Designing a minibinder for the outer membrane lipoprotein Blc

The target is the outer membrane lipoprotein Blc from Paraburkholderia.

Target sequence: MELDQYLGRWYELARYDNRFERGCEGVTAEYSRRDDGYIGVKNTCRVGSPDGAARESLGRAKVVPDSGGAKLKVSFWGPFFVGDYWVLDHADDYSWSIVGEPSGRFLWILTRVARPSDSLTETLYKRVAALGYDTSLLRRTAQPG

Starting binder sequence: SVREHNRALLRQLRAELRAARGGRRLSAAKASRIAYDLARRNGVSVEALEQFPEELADIQEEYQRSQYFGNADDNQ

The two are predicted to dock like this:
């Protein structure tokens, strides 16, 4: 996994719902290089609808050594890097990504465009199923038009 | 036990973050200083406290929600 190609903005296509995103639509994640060597993380949530009030969470991430660049640890507060971020699968051109973590309770489908085609969406759901995840637990995230 | 003591320190950290916030946003720098200070004065490492991911997730959720609803004058 090439980190420089992974940076930039991602739109959340679907997620396993979780305590940090309950009620969120229009969800985006933006990854950047920081001057201190960490990866900058900016997560945005639109409350209640894709046109809702924006809420931003700023965090930092670091690459787990010897993970082929595919495992990161994320901190959204204090000195605690306890957020596991595992890139389980991604497009060769980095147009989509499937992200999880060790417990299987968190899962995200990310795309570079806000509203990917139905064909791509179906393909990504099939890839999630092939990875061993229950796609009936995926919640589609509404994105702006 | 040492494990129970360290878990109790995270409950104390949560309380100290609430007190420092006082109805206002708490900056990431201030939150970090509070966490480091608590660990230091109790003789524990940050890594030891990282062994309690559910406790830390509770604190994270509370912290992130406070950034949306608190006063902005302590944040950035």
């Amino acid at each position: 996994m090439e980190l420089d190609q992974y940076l930039g903005r991602w739109y959340e296509l679907a997620r396993y719902d979780n305590r940090f995103e309950r009620g969120c639509e229009g969800v985006t994640a933006e990854y950047s290089r920081r001057d201190d060597g960490y990866i900058g993380v900016k997560n945005t949530c639109r409350v209640g609808s894709p046109d809702g009030a924006a809420r931003e969470s700023l965090g930092r991430a670091k690459v787990v050594p010897d993970s082929g660049g595919a495992k990161l640890k994320v901190s959204f507060w204090g000195p605690f890097f306890v957020g596991d971020y595992w890139v389980l699968d991604h497009a060769d051109d980095y147009s989509w990504s499937i992200v999880g973590e060790p417990s299987g309770r968190f899962l995200w489908i990310l795309t570079r465009v806000a509203r990917p085609s139905d064909s791509l969406t179906e393909t990504l759901y099939k890839r999630v199923a092939a990875l061993g995840y229950d796609t009936s637990l995926l919640r589609r995230t509404a994105q702006p038009g | 036990s040492v494990r129970e003591h360290n878990r109790a320190l995270l409950r104390q950290l949560r309380a100290e973050l609430r007190a420092a916030r006082g109805g206002r946003r708490l900056s990431a720098a201030k939150a970090s200083r509070i966490a480091y200070d608590l660990a230091r004065r109790n003789g524990v490492s940050v890594e030891a406290l990282e062994q309690f991911p559910e406790e830390l997730a509770d604190i994270q959720e509370e912290y992130q929600r406070s950034q949306y609803f608190g006063n902005a004058d302590d944040n950035q």

All structures and binding effects here are model predictions, so experiments might show something different.

Should Ala57Gln be considered a gain-of-binding mutation? No, it is predicted to lose a great deal of binding relative to the template, meaning the best design so far, here the starting binder. Ala57, in the binder's fourth helix, only grazes the target's Arg19 and Phe20. With the longer, polar glutamine, the binder cannot be placed reliably on the target. So faint an original contact does not explain the loss.

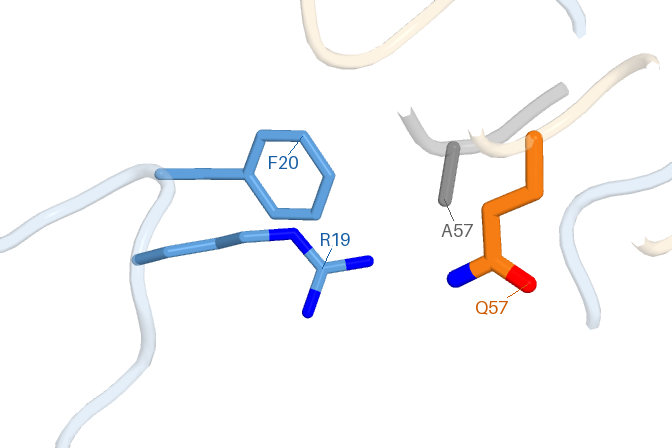
Ala57Gln beside the target's Arg19 and Phe20, with the old side chain in gray, the new one in orange and target residues in blue. Dashes in these pictures mark polar contacts in a single prediction; the text follows the consensus of the predictions, so the two can differ.

How would you characterise the impact of Leu13Phe on the bound state? The modelled bound state is strongly destabilised. Leu13, in the binder's first helix, rests against Trp77 and Phe80 of a hydrophobic target loop, whereas the mutant has no dependable bound arrangement. Phenylalanine is also hydrophobic, so the likely trouble is the size and rigidity of its ring.

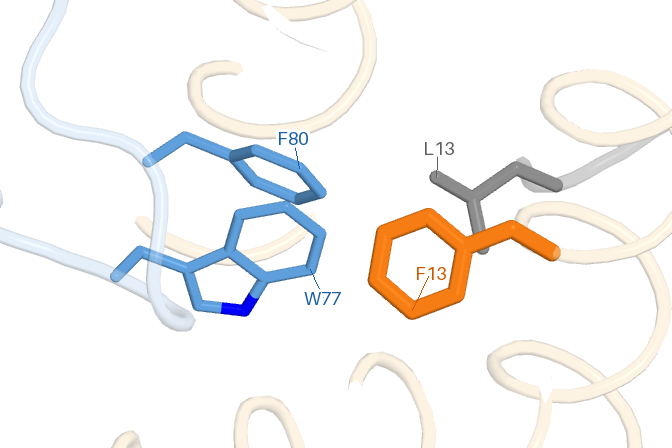
Leu13Phe with the target's Trp77 and Phe80.

Does Leu49Phe together with Glu61Ala disrupt the binder's association with the target? Yes, predicted association is severely disrupted. In the template, Leu49 of the third helix leans on the target's Phe80, while Glu61 of the fourth lies along the target's Arg19 and Phe20 and forms a salt bridge with that arginine. The mutant's placement is uncertain. Added bulk or lost charge could be responsible, and the pair cannot tell us which.

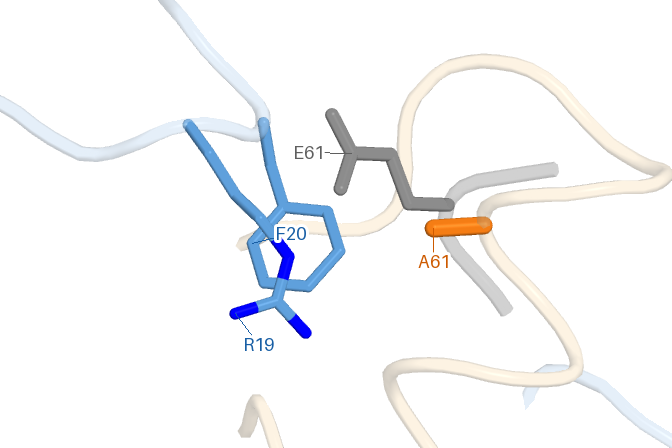
Glu61Ala with the target's Arg19 and Phe20.

Should the mutant combining Leu49Ile and Glu61Gly be counted as gaining binding? No, it is expected to bind far more weakly, and it finds no clear position on the target. Isoleucine branches closer to the backbone than leucine, which may alter the fit against the target's Phe80. Glycine gives up the salt bridge to the target's Arg19 and tends to loosen a helix. Again, the two effects cannot be separated.

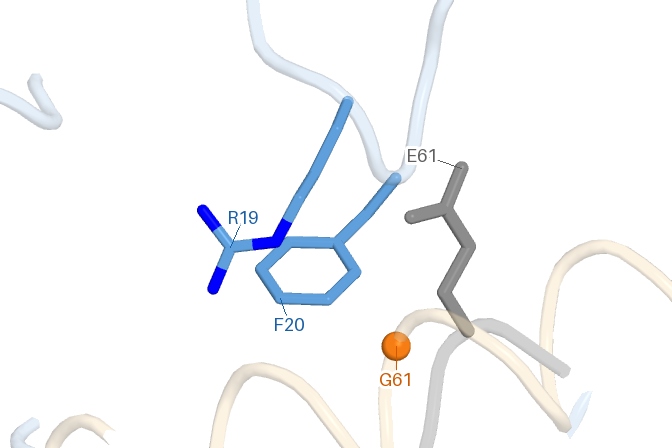
Glu61Gly with the target's Arg19 and Phe20.

What impact does Glu54Lys have on the bound state? It greatly destabilises the predicted complex. Glu54, in the binder's fourth helix, forms a salt bridge with the target's Arg105, and the mutant yields no trustworthy docking. Reversing the charge plausibly turns an attraction into a repulsion.

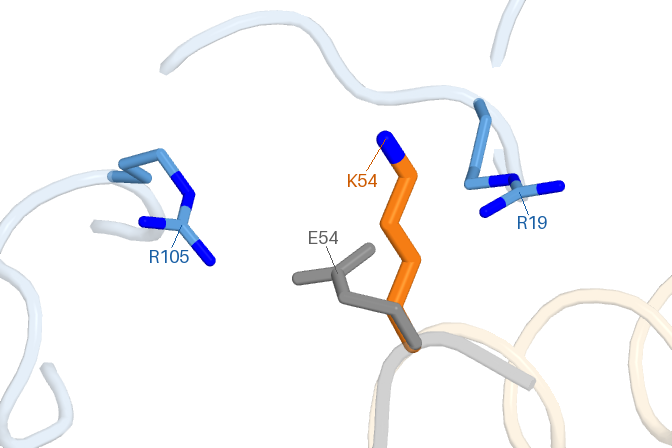
Glu54Lys, overlaid on the template's pose, with the target's Arg19 and Arg105.

Does Val46Ser disrupt association? Yes, the computed association suffers heavily. Val46, in the binder's third helix, nestles against the target's Pro79 and Phe80, but with serine the binding geometry is unresolved. A small hydroxyl-bearing side chain is probably a poor substitute for valine against these nonpolar rings.

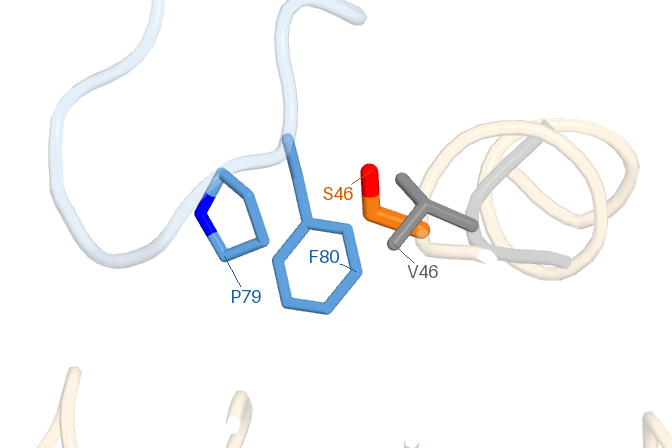
Val46Ser with the target's Pro79 and Phe80.

Is Val46Trp with Ala57Ile a gain-of-binding combination? No, predicted binding falls steeply, and the model cannot settle where the mutant sits. Tryptophan may be too large for the space valine fills beside the target's Pro79 and Phe80. However, isoleucine also adds bulk where alanine just brushes the target's Arg19 and Phe20, so neither mutation can be blamed alone.

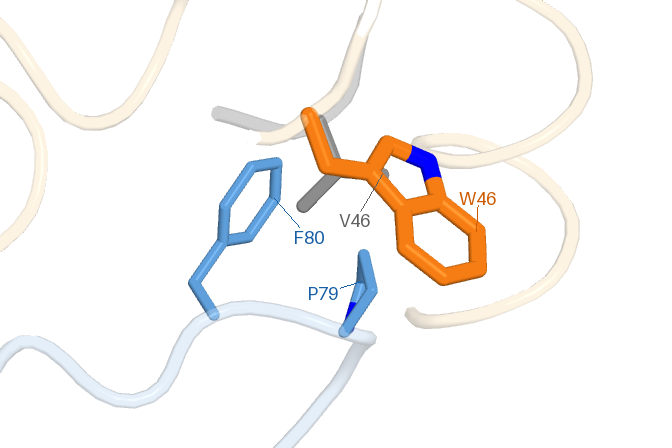
Val46Trp with the target's Pro79 and Phe80.

How would you characterise the impact of Glu61Gln? The modelled bound state is destabilised, and the mutant's position is in doubt. Glutamine keeps nearly the shape of glutamate but cannot form its salt bridge with the target's Arg19. This suggests that the negative charge itself matters at binder position 61.

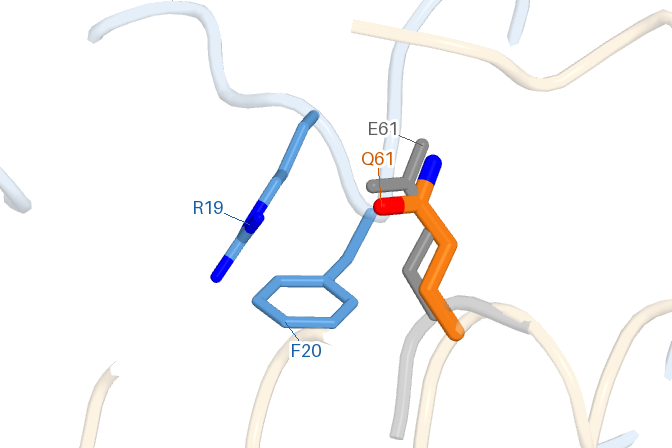
Glu61Gln with the target's Arg19 and Phe20.

Does Gln60Asn interfere with association? Yes, it is predicted to interfere severely. Gln60, in the binder's fourth helix, lies among the target's Phe20, Phe76 and Trp77, while the mutant has no reliable placement. Asparagine keeps the amide but is one carbon shorter, so reach appears to matter here.

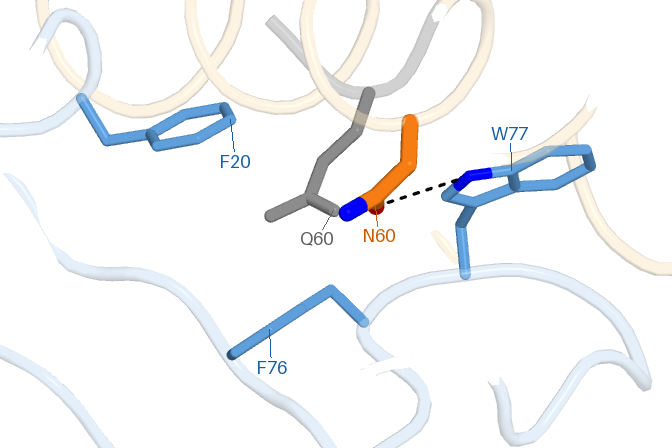
Gln60Asn with the target's Phe20, Phe76 and Trp77.

Should Asp58Arg with Ile59Tyr be considered a gain of binding? No, the expected result is a large loss, with no convincing bound arrangement. In the template's fourth helix, Asp58 makes a salt bridge with the target's Arg19, and Ile59 sits against the target's Trp77. The mutant brings a like charge to the first and a bulky ring to the second, and either could do the damage.

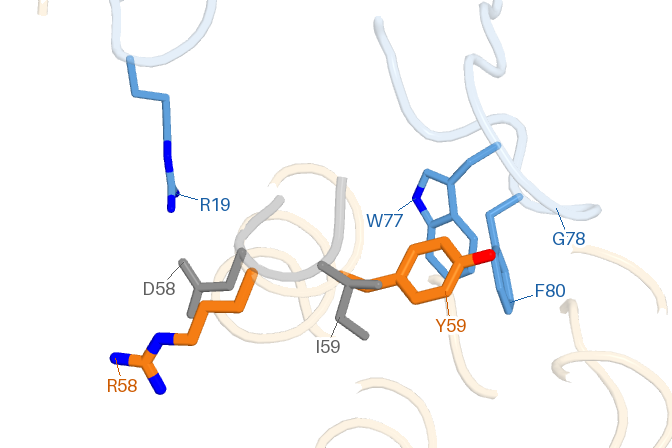
Asp58Arg and Ile59Tyr, overlaid on the template's pose, with the target's Arg19, Trp77, Gly78 and Phe80.

How do Ala35Leu and Gly70Pro together affect the bound state? The predicted bound state is stabilised, and this mutant becomes the template. Ala35, in the binder's second helix, touches the target's Pro79 and Phe80, and leucine keeps both while also reaching Trp77. Gly70, in a binder loop, has no lasting contact, whereas proline lightly meets the target's Arg55. Fuller hydrophobic cover and a stiffer loop could both help, and neither is tested alone.

The binder also shifts on the target. Its Ala31 now meets Trp77 and its Gln60 hydrogen-bonds to the backbone of Phe76, though its Arg14 comes near the like-charged Arg19. Its Leu13 leaves Phe80, and its Glu50 loses both a contact with Val82 and a hydrogen bond to the backbone of Phe81.

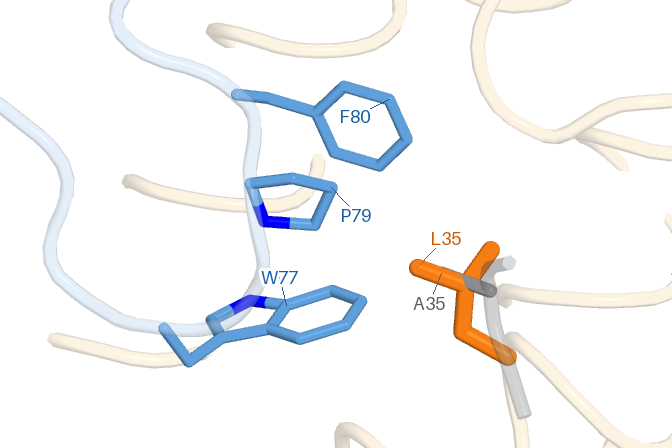
Ala35Leu with the target's Trp77, Pro79 and Phe80.

Does Pro53Met disrupt association for this new template? Yes, modelled association is badly disrupted, leaving the binder's position uncertain. Pro53, in the fourth helix, only skims the target's Val82, which explains little. Proline restricts the backbone, so perhaps its role is to hold the helix in place.

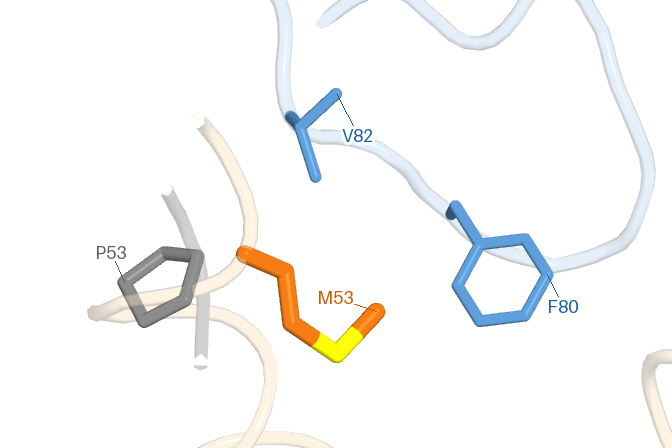
Pro53Met with the target's Phe80 and Val82.

Should Glu61Lys be considered a gain-of-binding mutation? No, it is predicted to bind much more weakly and cannot be docked with confidence. In this template, Glu61 makes only light contact with the target's Arg19, Phe20 and Phe106. Charge acts over a distance, though, and a lysine may be repelled by the target's Arg19 and Arg105.

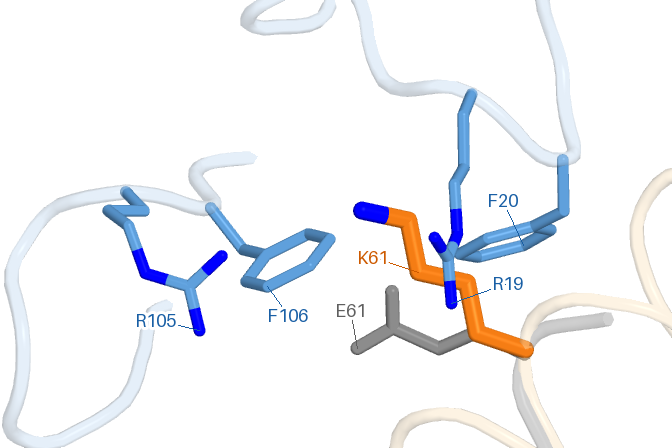
Glu61Lys, overlaid on the template's pose, with the target's Arg19, Phe20, Arg105 and Phe106.

How would you characterise the impact of Leu35Glu? The computed complex is greatly destabilised, with no well-defined geometry. The binder's Leu35 covers the target's Trp77, Pro79 and Phe80. Glutamate would press a charge against those nonpolar rings, probably paying the cost of shedding water with no partner to compensate.

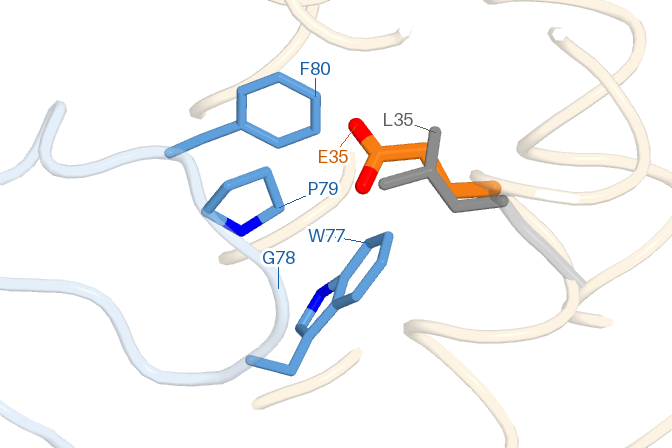
Leu35Glu, overlaid on the template's pose, with the target's Trp77, Gly78, Pro79 and Phe80.

Does Tyr36His together with Val46Ala disrupt association? Yes, predicted association drops sharply, and the mutant's placement is unreliable. Tyr36, in the binder's second helix, lies against the target's Pro79, while Val46 meets both Pro79 and Phe80. Both replacements are smaller and may leave this loop poorly covered, although their separate contributions are unknown.

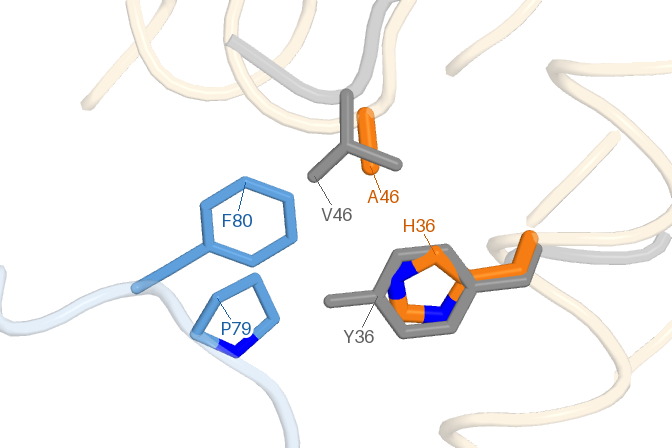
Tyr36His and Val46Ala with the target's Pro79 and Phe80.

Should Ala57Gln, made on the current template, be considered a gain of binding? Yes, it gains predicted binding and is carried forward alongside Leu35 and Pro70. Since the binder's shift, Ala57 grazes the target's Val82 instead of Arg19 and Phe20. Glutamine keeps that light touch and extends it to Gly83. Meanwhile, the binder's Glu61 settles against the target's Phe20 and gains a salt bridge with Arg105, so the benefit may be indirect. The same mutation does badly in the starting binder, which shows how much its effect depends on its surroundings.

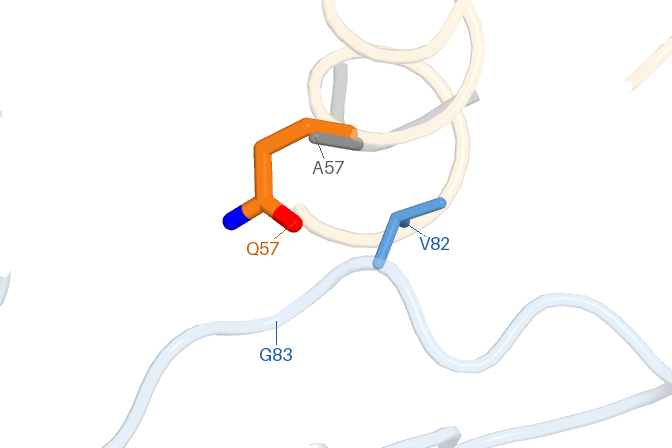
Ala57Gln with the target's Val82 and Gly83.

What does Glu61Gly alone do to the bound state? The modelled bound state is destabilised. Glu61 rests on the target's Phe20 and Phe106 and pairs with Arg105, while glycine retains only a faint contact with Phe20. The binder's Gln60 gains a hydrogen bond to the target's Ser75, but its Ala28, Ser32 and Tyr36 lose their hold on Trp77, Gly78 and Pro79, respectively. Glu61 thus seems to steady the interface well beyond its own neighbours.

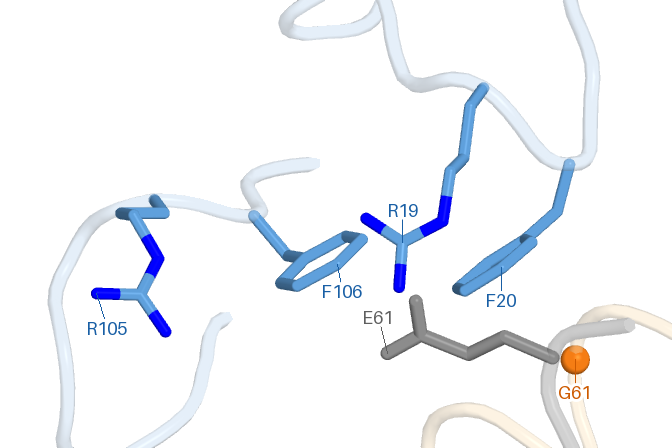
Glu61Gly with the target's Arg19, Phe20, Arg105 and Phe106.

Does Ile59Leu disrupt the binder's association with the target? No, association is predicted to be promoted, and the mutation is kept. Both side chains merely brush the target's Trp77, and the binder's Leu13 and Gln60 actually stop packing against that ring, so the contacts do not account for the gain. Leucine generally suits a helix better than isoleucine, which may help the fourth helix.

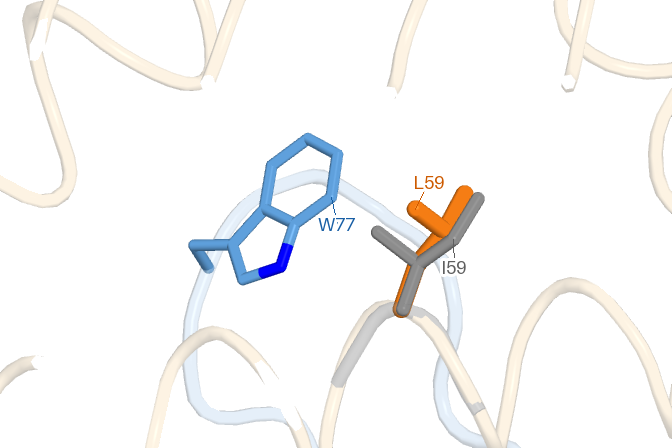
Ile59Leu with the target's Trp77.

This last mutant is the best design overall, carrying Ala35Leu, Ala57Gln, Ile59Leu and Gly70Pro. It is predicted to bind far better than the starting binder, and its interface is modelled with confidence.

Final binder sequence: SVREHNRALLRQLRAELRAARGGRRLSAAKASRILYDLARRNGVSVEALEQFPEELQDLQEEYQRSQYFPNADDNQ

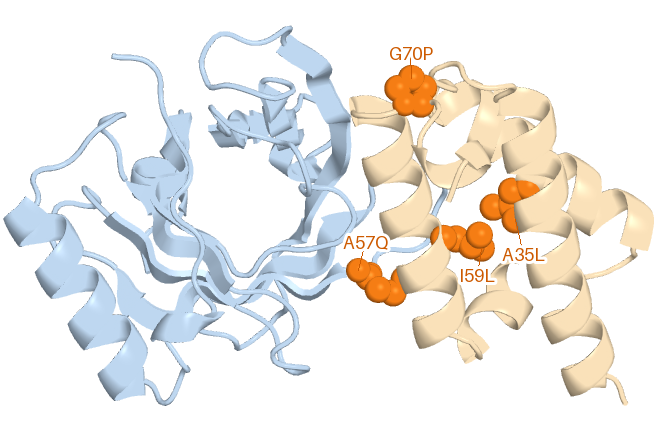
The whole final complex, with the target in pale blue, the binder in pale orange and the side chains that differ from the start as orange spheres.

So what does this target want from a binder? The predictions favor closely fitted hydrophobic cover for its loop bearing Trp77, Pro79, Phe80 and Val82, supplied by the binder's Leu17, Leu35, Tyr36, Val46, Leu49 and Leu56. They favor a full-length glutamine at binder position 60, which hydrogen-bonds to that loop's backbone. They also favor acidic residues facing the target's arginines, with Asp58 and Glu62 at Arg19, and Glu61 at Arg105. The binder's Tyr63, Tyr68 and Phe69 extend the modelled interface over the target's Phe76, Phe20 and the region around Cys24 and Cys45, though no mutant tests them.

The predictions argue against a positive charge at binder position 54 or 61, a neutral residue at 61, glutamate at 35, serine at 46, an aromatic ring at 13 and methionine in place of Pro53. At the lightly touching positions, they favor leucine at 59 and glutamine at 57, the latter only once Leu35 and Pro70 are present and the binder has shifted.